The target was a LysR family transcriptional regulator from Ruegeria.

Target sequence: MENLDSDLLRTFVAVADAGSVTDGAARIHRSQSATSLQIKRLEAILGQPVFDRHGRGVVLSDTGRKLFPVAQEVTARLDAALREISQNTVRANCVWAYPTITGAPDLRRSLRPLPVNIRKSNWMSPAP

Starting minibinder sequence: PSAKERLRRLFRRLDDFLRRVRAAGSAGSAAELRAIIREFEREFLPALQEVLKEIIREDNASQ

This is the structural model for those sequences.
Amino acid sequence: MENLDSDLLRTFVAVADAGSVTDGAARIHRSQSATSLQIKRLEAILGQPVFDRHGRGVVLSDTGRKLFPVAQEVTARLDAALREISQNTVRANCVWAYPTITGAPDLRRSLRPLPVNIRKSNWMSPAP
Amino acid sequence: PSAKERLRRLFRRLDDFLRRVRAAGSAGSAAELRAIIREFEREFLPALQEVLKEIIREDNASQ
Repeated sequence: MENLDSDLLRTFVAVADAGSVTDGAARIHRSQSATSLQIKRLEAILGQPVFDRHGRGVVLSDTGRKLFPVAQEVTARLDAALREISQNTVRANCVWAYPTITGAPDLRRSLRPLPVNIRKSNWMSPAP
Repeated sequence: PSAKERLRRLFRRLDDFLRRVRAAGSAGSAAELRAIIREFEREFLPALQEVLKEIIREDNASQ
């Protein structure tokens, strides 16, 4: 069984803001199918749907309306802090690698050790 | 303590985690940053999950 993670919350917020899975997926630079799967995983964790169908898109379900302010606050604050760190640590040898869709690091993927071929000069310029 | 009160306490914990994340990032300590993030994933997120489930249960029970 999957546990809640920040990616599930980010995906939920993006879809809710966009009003559709397709548009939400585009905002986080993921496929529609991957985004839909993430929403289904979140719903399985909570035991309730977080969206209801509305036309060709979605609106928040009752559970979704309870989740949204929490998810938005958690992800916004976490992403802001990680964005600050990414900007501040760019000048250091400790490079924060992140294949991000939102411009903020994904905690689970970004904290893995970088490959040994990542060099200090790779970030700004060729080594002196 | 109510589910709302537990959620407020979790947000105070979030503030503490984020303060520690910023401090570790400013110090350039990748090891400390990884440890703080592991604690977040292993402790904060499961606690948030349980509080959210409780909020959902409370609403269902009031129907």

All structures and binding outcomes were computed predictions, not measurements.

Glycine in place of binder Ala31, when introduced into the starting design, left predicted binding about where it was. Neither residue at this helix 2 position made steady target contact, although the pose shifted. The starting sequence remained the working design.

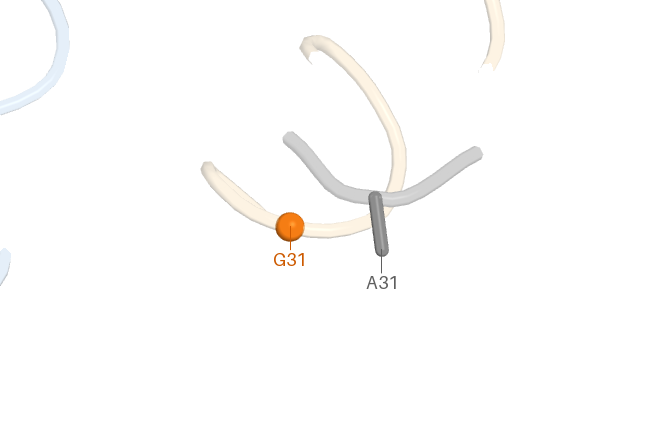
Glycine in place of Ala31, with no target residue close enough to draw; close-ups show old side chains in gray, new ones in orange and target residues in blue. These views use one predicted model apiece and draw its polar contacts as dashes; the text goes by what most predictions agree on, which may be fewer bonds.

For arginine in place of binder Lys4, the prediction was a neutral change. The edit preserved a positive charge in helix 1, where neither side chain engaged the target, and it was not retained.

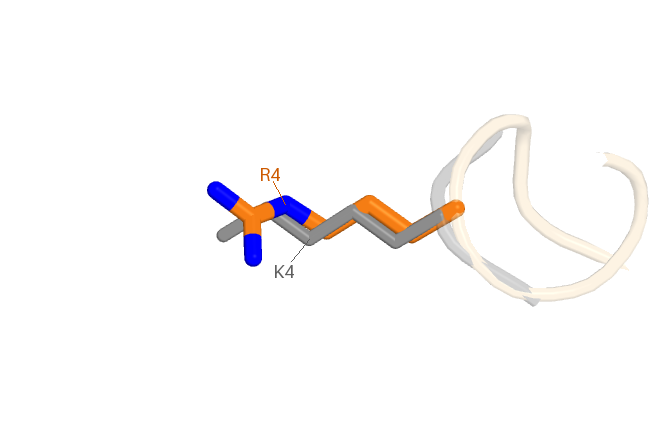
Arginine in place of Lys4, with no target residue nearby.

The next variant had tyrosine in place of binder Phe11, isoleucine in place of Leu14 and histidine in place of Glu41. Its predicted hold was looser. In helix 1, position 11 exchanged target Val70 for Arg77, and position 14 moved from target Val74 to Arg77. In helix 2, His41 hydrogen-bonded to the backbone of target Thr100 and Ile101, whereas the glutamate had only grazed Leu107. These new bonds apparently did not offset the lost hydrophobic packing, and the variant was dropped.

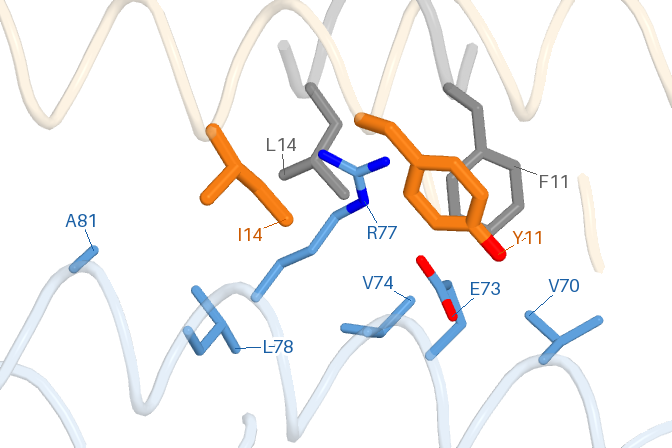
Tyrosine in place of Phe11 and isoleucine in place of Leu14, beside target Val70, Glu73, Val74 and Arg77.

Modelling suggested that glycine in place of binder Ser26 had little effect on target recognition. This position, at the end of helix 1, lacked steady target contact before and after, and the working design was unchanged.

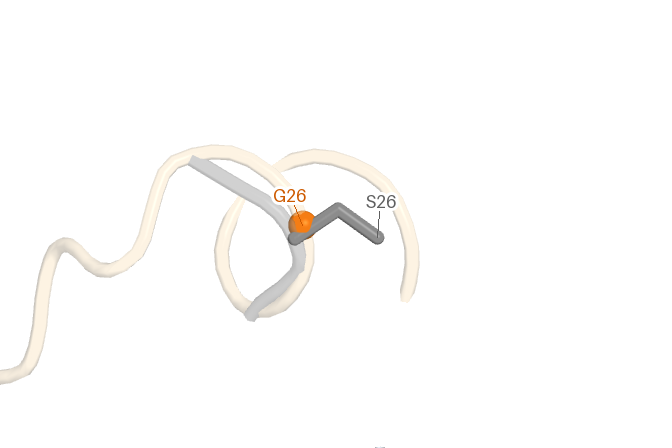
Glycine in place of Ser26, with no target residue nearby.

With valine in place of binder Phe11, tryptophan in place of Leu18 and tyrosine in place of Leu33, the hold was predicted to loosen. The small valine only brushed target Glu73, losing the ring's packing on Val70 and Val74. Trp18 lay against target Ala80 and Ala81 instead of Arg77 and Leu78, while Tyr33 kept target Ile85. Poorer hydrophobic coverage by helix 1 was a plausible cause, and the edits were discarded.

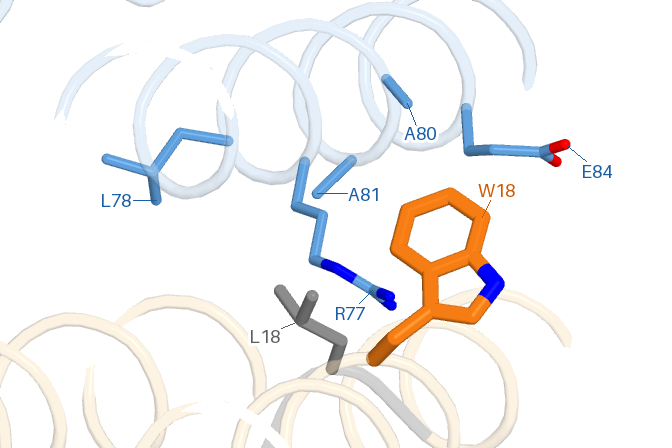
Tryptophan in place of Leu18, beside target Arg77, Leu78, Ala80 and Ala81.

The expected effect on affinity of isoleucine in place of binder Leu33, leucine in place of Arg34 and isoleucine in place of Leu45 was detrimental. Along helix 2, position 33 nearly lost target Ile85, position 34 still made no steady contact, and position 45 moved from target Asp5 to Leu4. Isoleucine branches nearer the backbone than leucine, which may have fitted less well. None was retained.

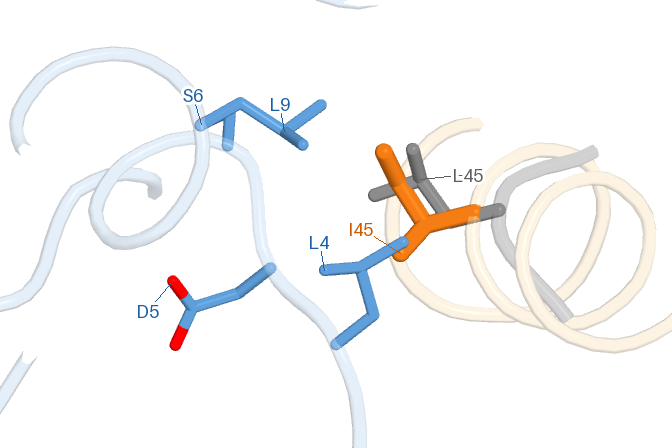
Isoleucine in place of Leu45, beside target Leu4, Asp5, Ser6 and Leu9.

Glutamate in place of binder Arg13, glycine in place of Ser26 and isoleucine in place of Arg34 together shifted predicted binding very favorably. None of the old residues had made steady contact. In a shifted pose, Ile34 packed on target Leu82, as did binder Ile37, while Glu13 grazed target Leu114 and Gly26 grazed Val95. Binder Ile36 gained target Arg108, although binder Leu18 and Phe40 lost target Leu78. Covering the hydrophobic Leu82 may have helped, but only the glycine had been tested alone, with little effect. This variant became the working design.

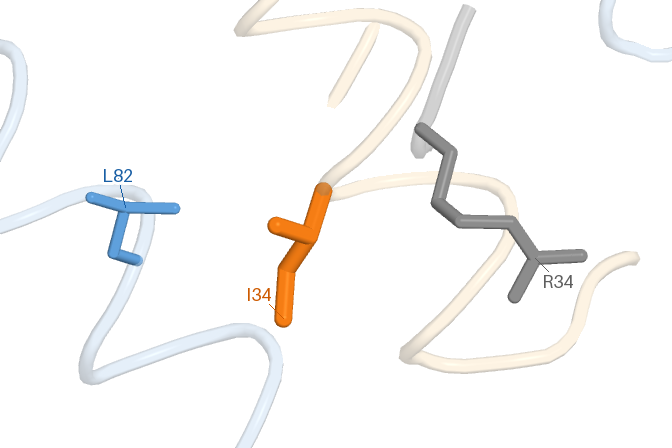
Isoleucine in place of Arg34 beside target Leu82, with the old binder superposed on the new pose.

Tyrosine in place of binder Gly26, methionine in place of Ile36 and valine in place of Ile37 amounted to a predicted setback. Tyr26 reached target Trp96 and Leu107, and Val37 kept Leu82, but Met36 lost the isoleucine's packing on target Arg108 and Leu111. The contacts did not single out a cause, and the variant was set aside.

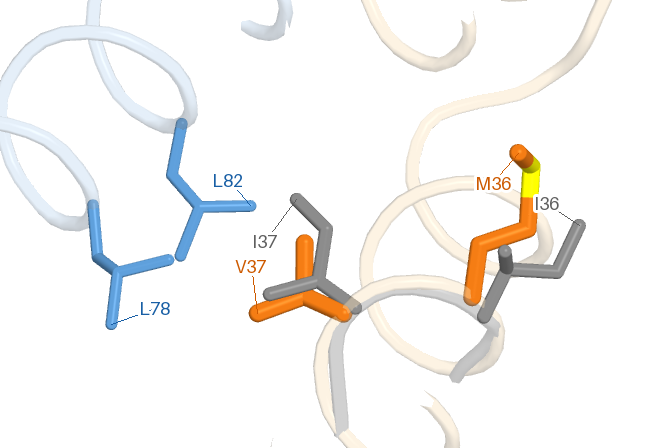
Valine in place of Ile37 and methionine in place of Ile36, with target Leu78 and Leu82 and the old binder superposed on the new pose.

Another variant carried isoleucine in place of binder Leu7, arginine in place of Phe11 and glutamine in place of Glu13. Its modelled hold was looser, and its pose was different. Ile7 lost target Val70, and Gln13 lost the slight contact with Leu114. Arg11 formed a salt bridge with target Glu73 but gave up Val70, Val74 and Arg77. An ion pair seemed a poor substitute for an aromatic ring over the valines, and the edits were rejected.

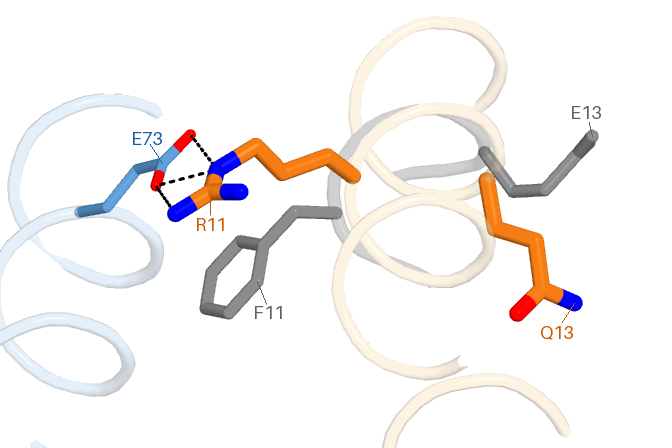
Arginine in place of Phe11 and glutamine in place of Glu13, with target Glu73 and the old binder superposed on the new pose.

The model suggested that phenylalanine in place of binder Ala30, tyrosine in place of Glu32 and histidine in place of Glu41 greatly hindered recognition. Neither Phe30 nor Tyr32 made steady contact, whereas the alanine had packed on target Thr89 and Glu32 had brushed Leu107 and Arg108. His41 lost the glutamate's hydrogen bond to target Ser6 and its packing on Leu78. Binder Ile34 also left target Leu82, suggesting that helix 2 had been unseated. The variant was dropped.

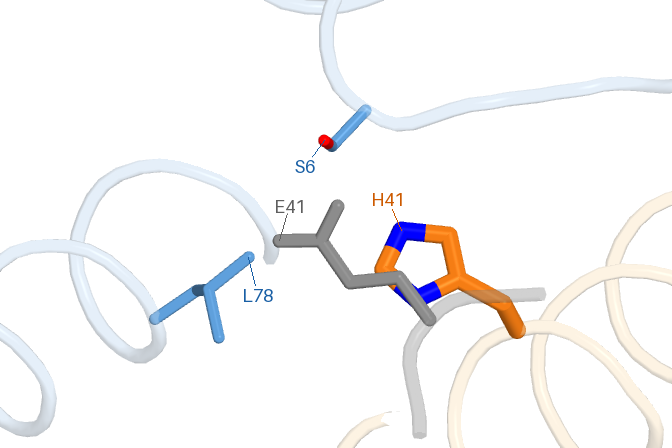
Histidine in place of Glu41, beside target Ser6 and Leu78.

With isoleucine in place of binder Gly25, the hold was predicted to loosen greatly. The glycine, near the end of helix 1, had made no steady contact. Isoleucine packed on target Ile85, but the binder adopted a different pose, perhaps because branching near the backbone was hard to accommodate. Glycine was kept.

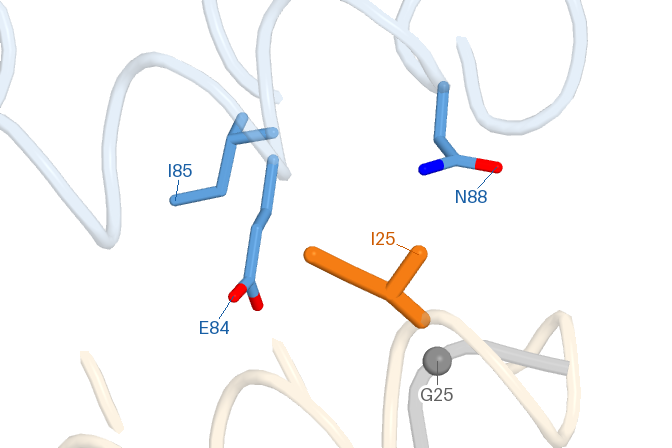
Isoleucine in place of Gly25, beside target Glu84, Ile85 and Asn88, with the old binder superposed on the new pose.

Little effect on affinity was expected from alanine in place of binder Ile36. The shorter side chain lost target Arg108 and Leu111, so that packing appeared dispensable. The working design was unchanged.

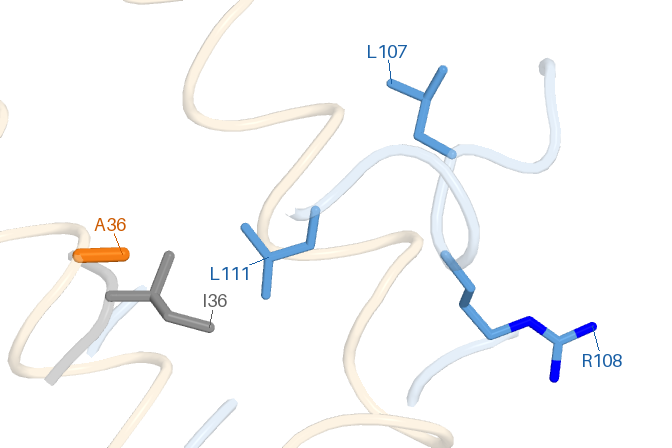
Alanine in place of Ile36, beside target Leu107, Arg108 and Leu111.

Tyrosine in place of binder Arg6, valine in place of Leu14 and tryptophan in place of Ile37 shifted predicted binding very unfavorably. Position 6 exchanged a slight contact with target Trp123 for packing on Ile118, and Trp37 spread beyond target Leu82 to Leu78, Ala81 and Ile85. However, Val14 and binder Leu18 lost target Arg77, and binder Phe11 lost target Val70. The bulky indole or the shorter valine may have displaced helix 1, and the variant was discarded.

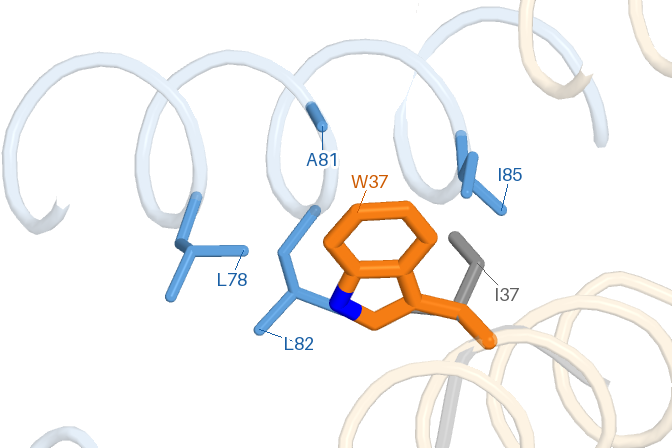
Tryptophan in place of Ile37, beside target Leu78, Ala81, Leu82 and Ile85, with the old binder superposed on the new pose.

Alanine in place of binder Glu39 was computed to be a neutral change. The helix 2 glutamate had only brushed target Arg112, so there was probably little to lose. The edit was not retained.

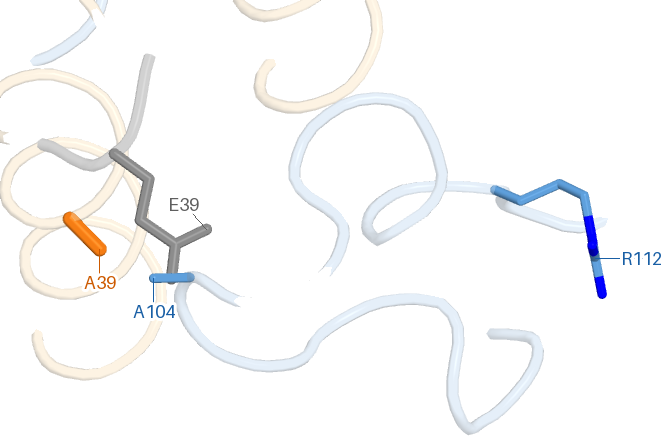
Alanine in place of Glu39, beside target Ala104 and Arg112.

With arginine in place of binder Gly25, the predicted hold was tighter. Arginine lightly touched target Glu84, Ile85 and Asn88, while binder Glu13 packed on target Leu114 and binder Leu18 regained target Leu78. Unlike isoleucine, a flexible, positively charged side chain may have suited this partly polar, acidic patch, although no salt bridge was seen. This variant became the working design.

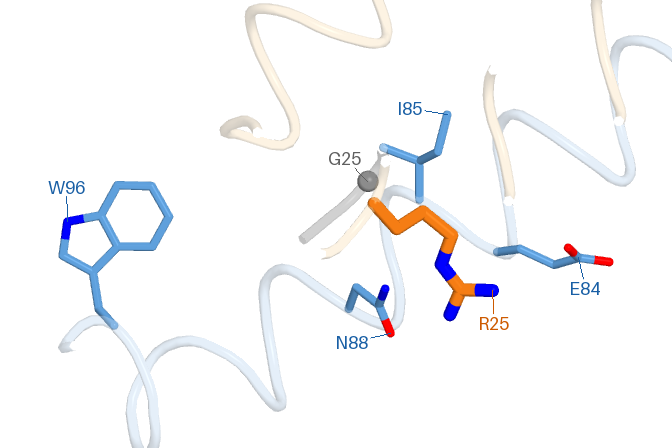
Arginine in place of Gly25, beside target Glu84, Ile85, Asn88 and Trp96.

Modelling suggested that tryptophan in place of binder Phe44 severely hindered recognition. The phenylalanine in helix 2 had packed on target Val74 and Leu114, whereas tryptophan kept only Val74, in a different pose. The larger ring probably did not fit between them, and phenylalanine was kept.

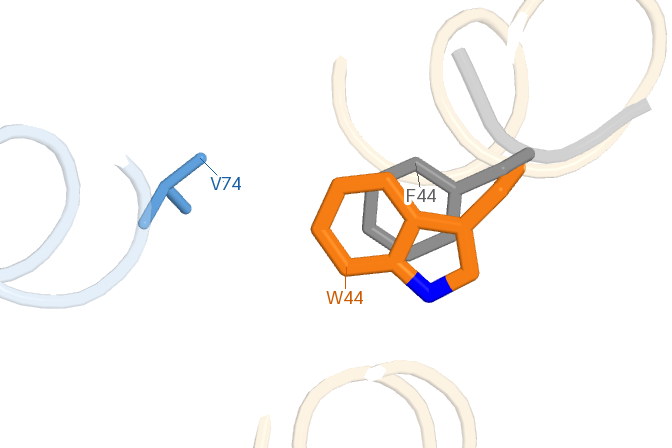
Tryptophan in place of Phe44 beside target Val74, with the old binder superposed on the new pose.

When arginine in place of binder Lys4 was tried in this working design, the predicted hold stayed about the same. Position 4 again made no steady contact, although binder Arg25 packed on target Asn88. The edit was not retained.

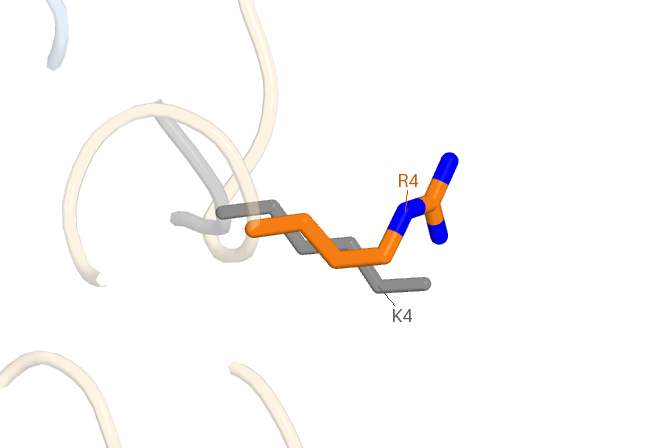
Arginine in place of Lys4, with no target residue close enough to draw.

The best design overall carried Glu13, Arg25, Gly26 and Ile34. It was predicted to bind far better than the starting design, with a confidently modelled interface.

Final sequence: PSAKERLRRLFRELDDFLRRVRAARGAGSAAELIAIIREFEREFLPALQEVLKEIIREDNASQ

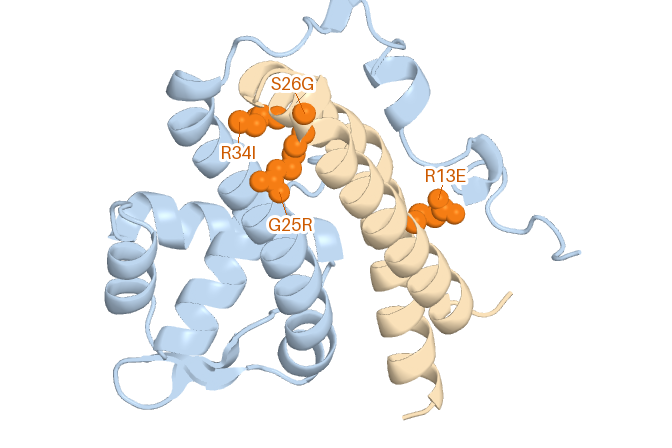
The final complex, with the target in pale blue, the binder in pale orange and side chains differing from the start as orange spheres.

The predictions favored a binder with well-fitted hydrophobic side chains along the target helix running from Val70 to Ile85. Binder Phe11 covered target Val70 and Val74, and binder Phe44 spanned target Val74 and Leu114. Binder Leu14 and Leu18 lay on target Arg77, while binder Leu33, Ile34 and Ile37 covered target Leu82 or Ile85. Among polar residues, the favored design had arginine at binder position 25 near target Glu84, glutamate at 13 against target Leu114, and glutamate at 41 hydrogen-bonded to target Ser6. Salt bridges from binder Asp15, Arg22 and Asp59 to target Arg77, Glu84 and Lys66, respectively, were present but never tested by edits.

The predictions argued against isoleucine at binder position 25 and tryptophan at 44. Less certainly, because the edits came in groups, they disfavored replacing Phe11, Leu14, Leu33 or Glu41 and adding bulk at 18, 30 or 37. Binder positions 4, 31, 36 and 39 tolerated the single edits tried, and additional contacts did not by themselves imply better predicted binding.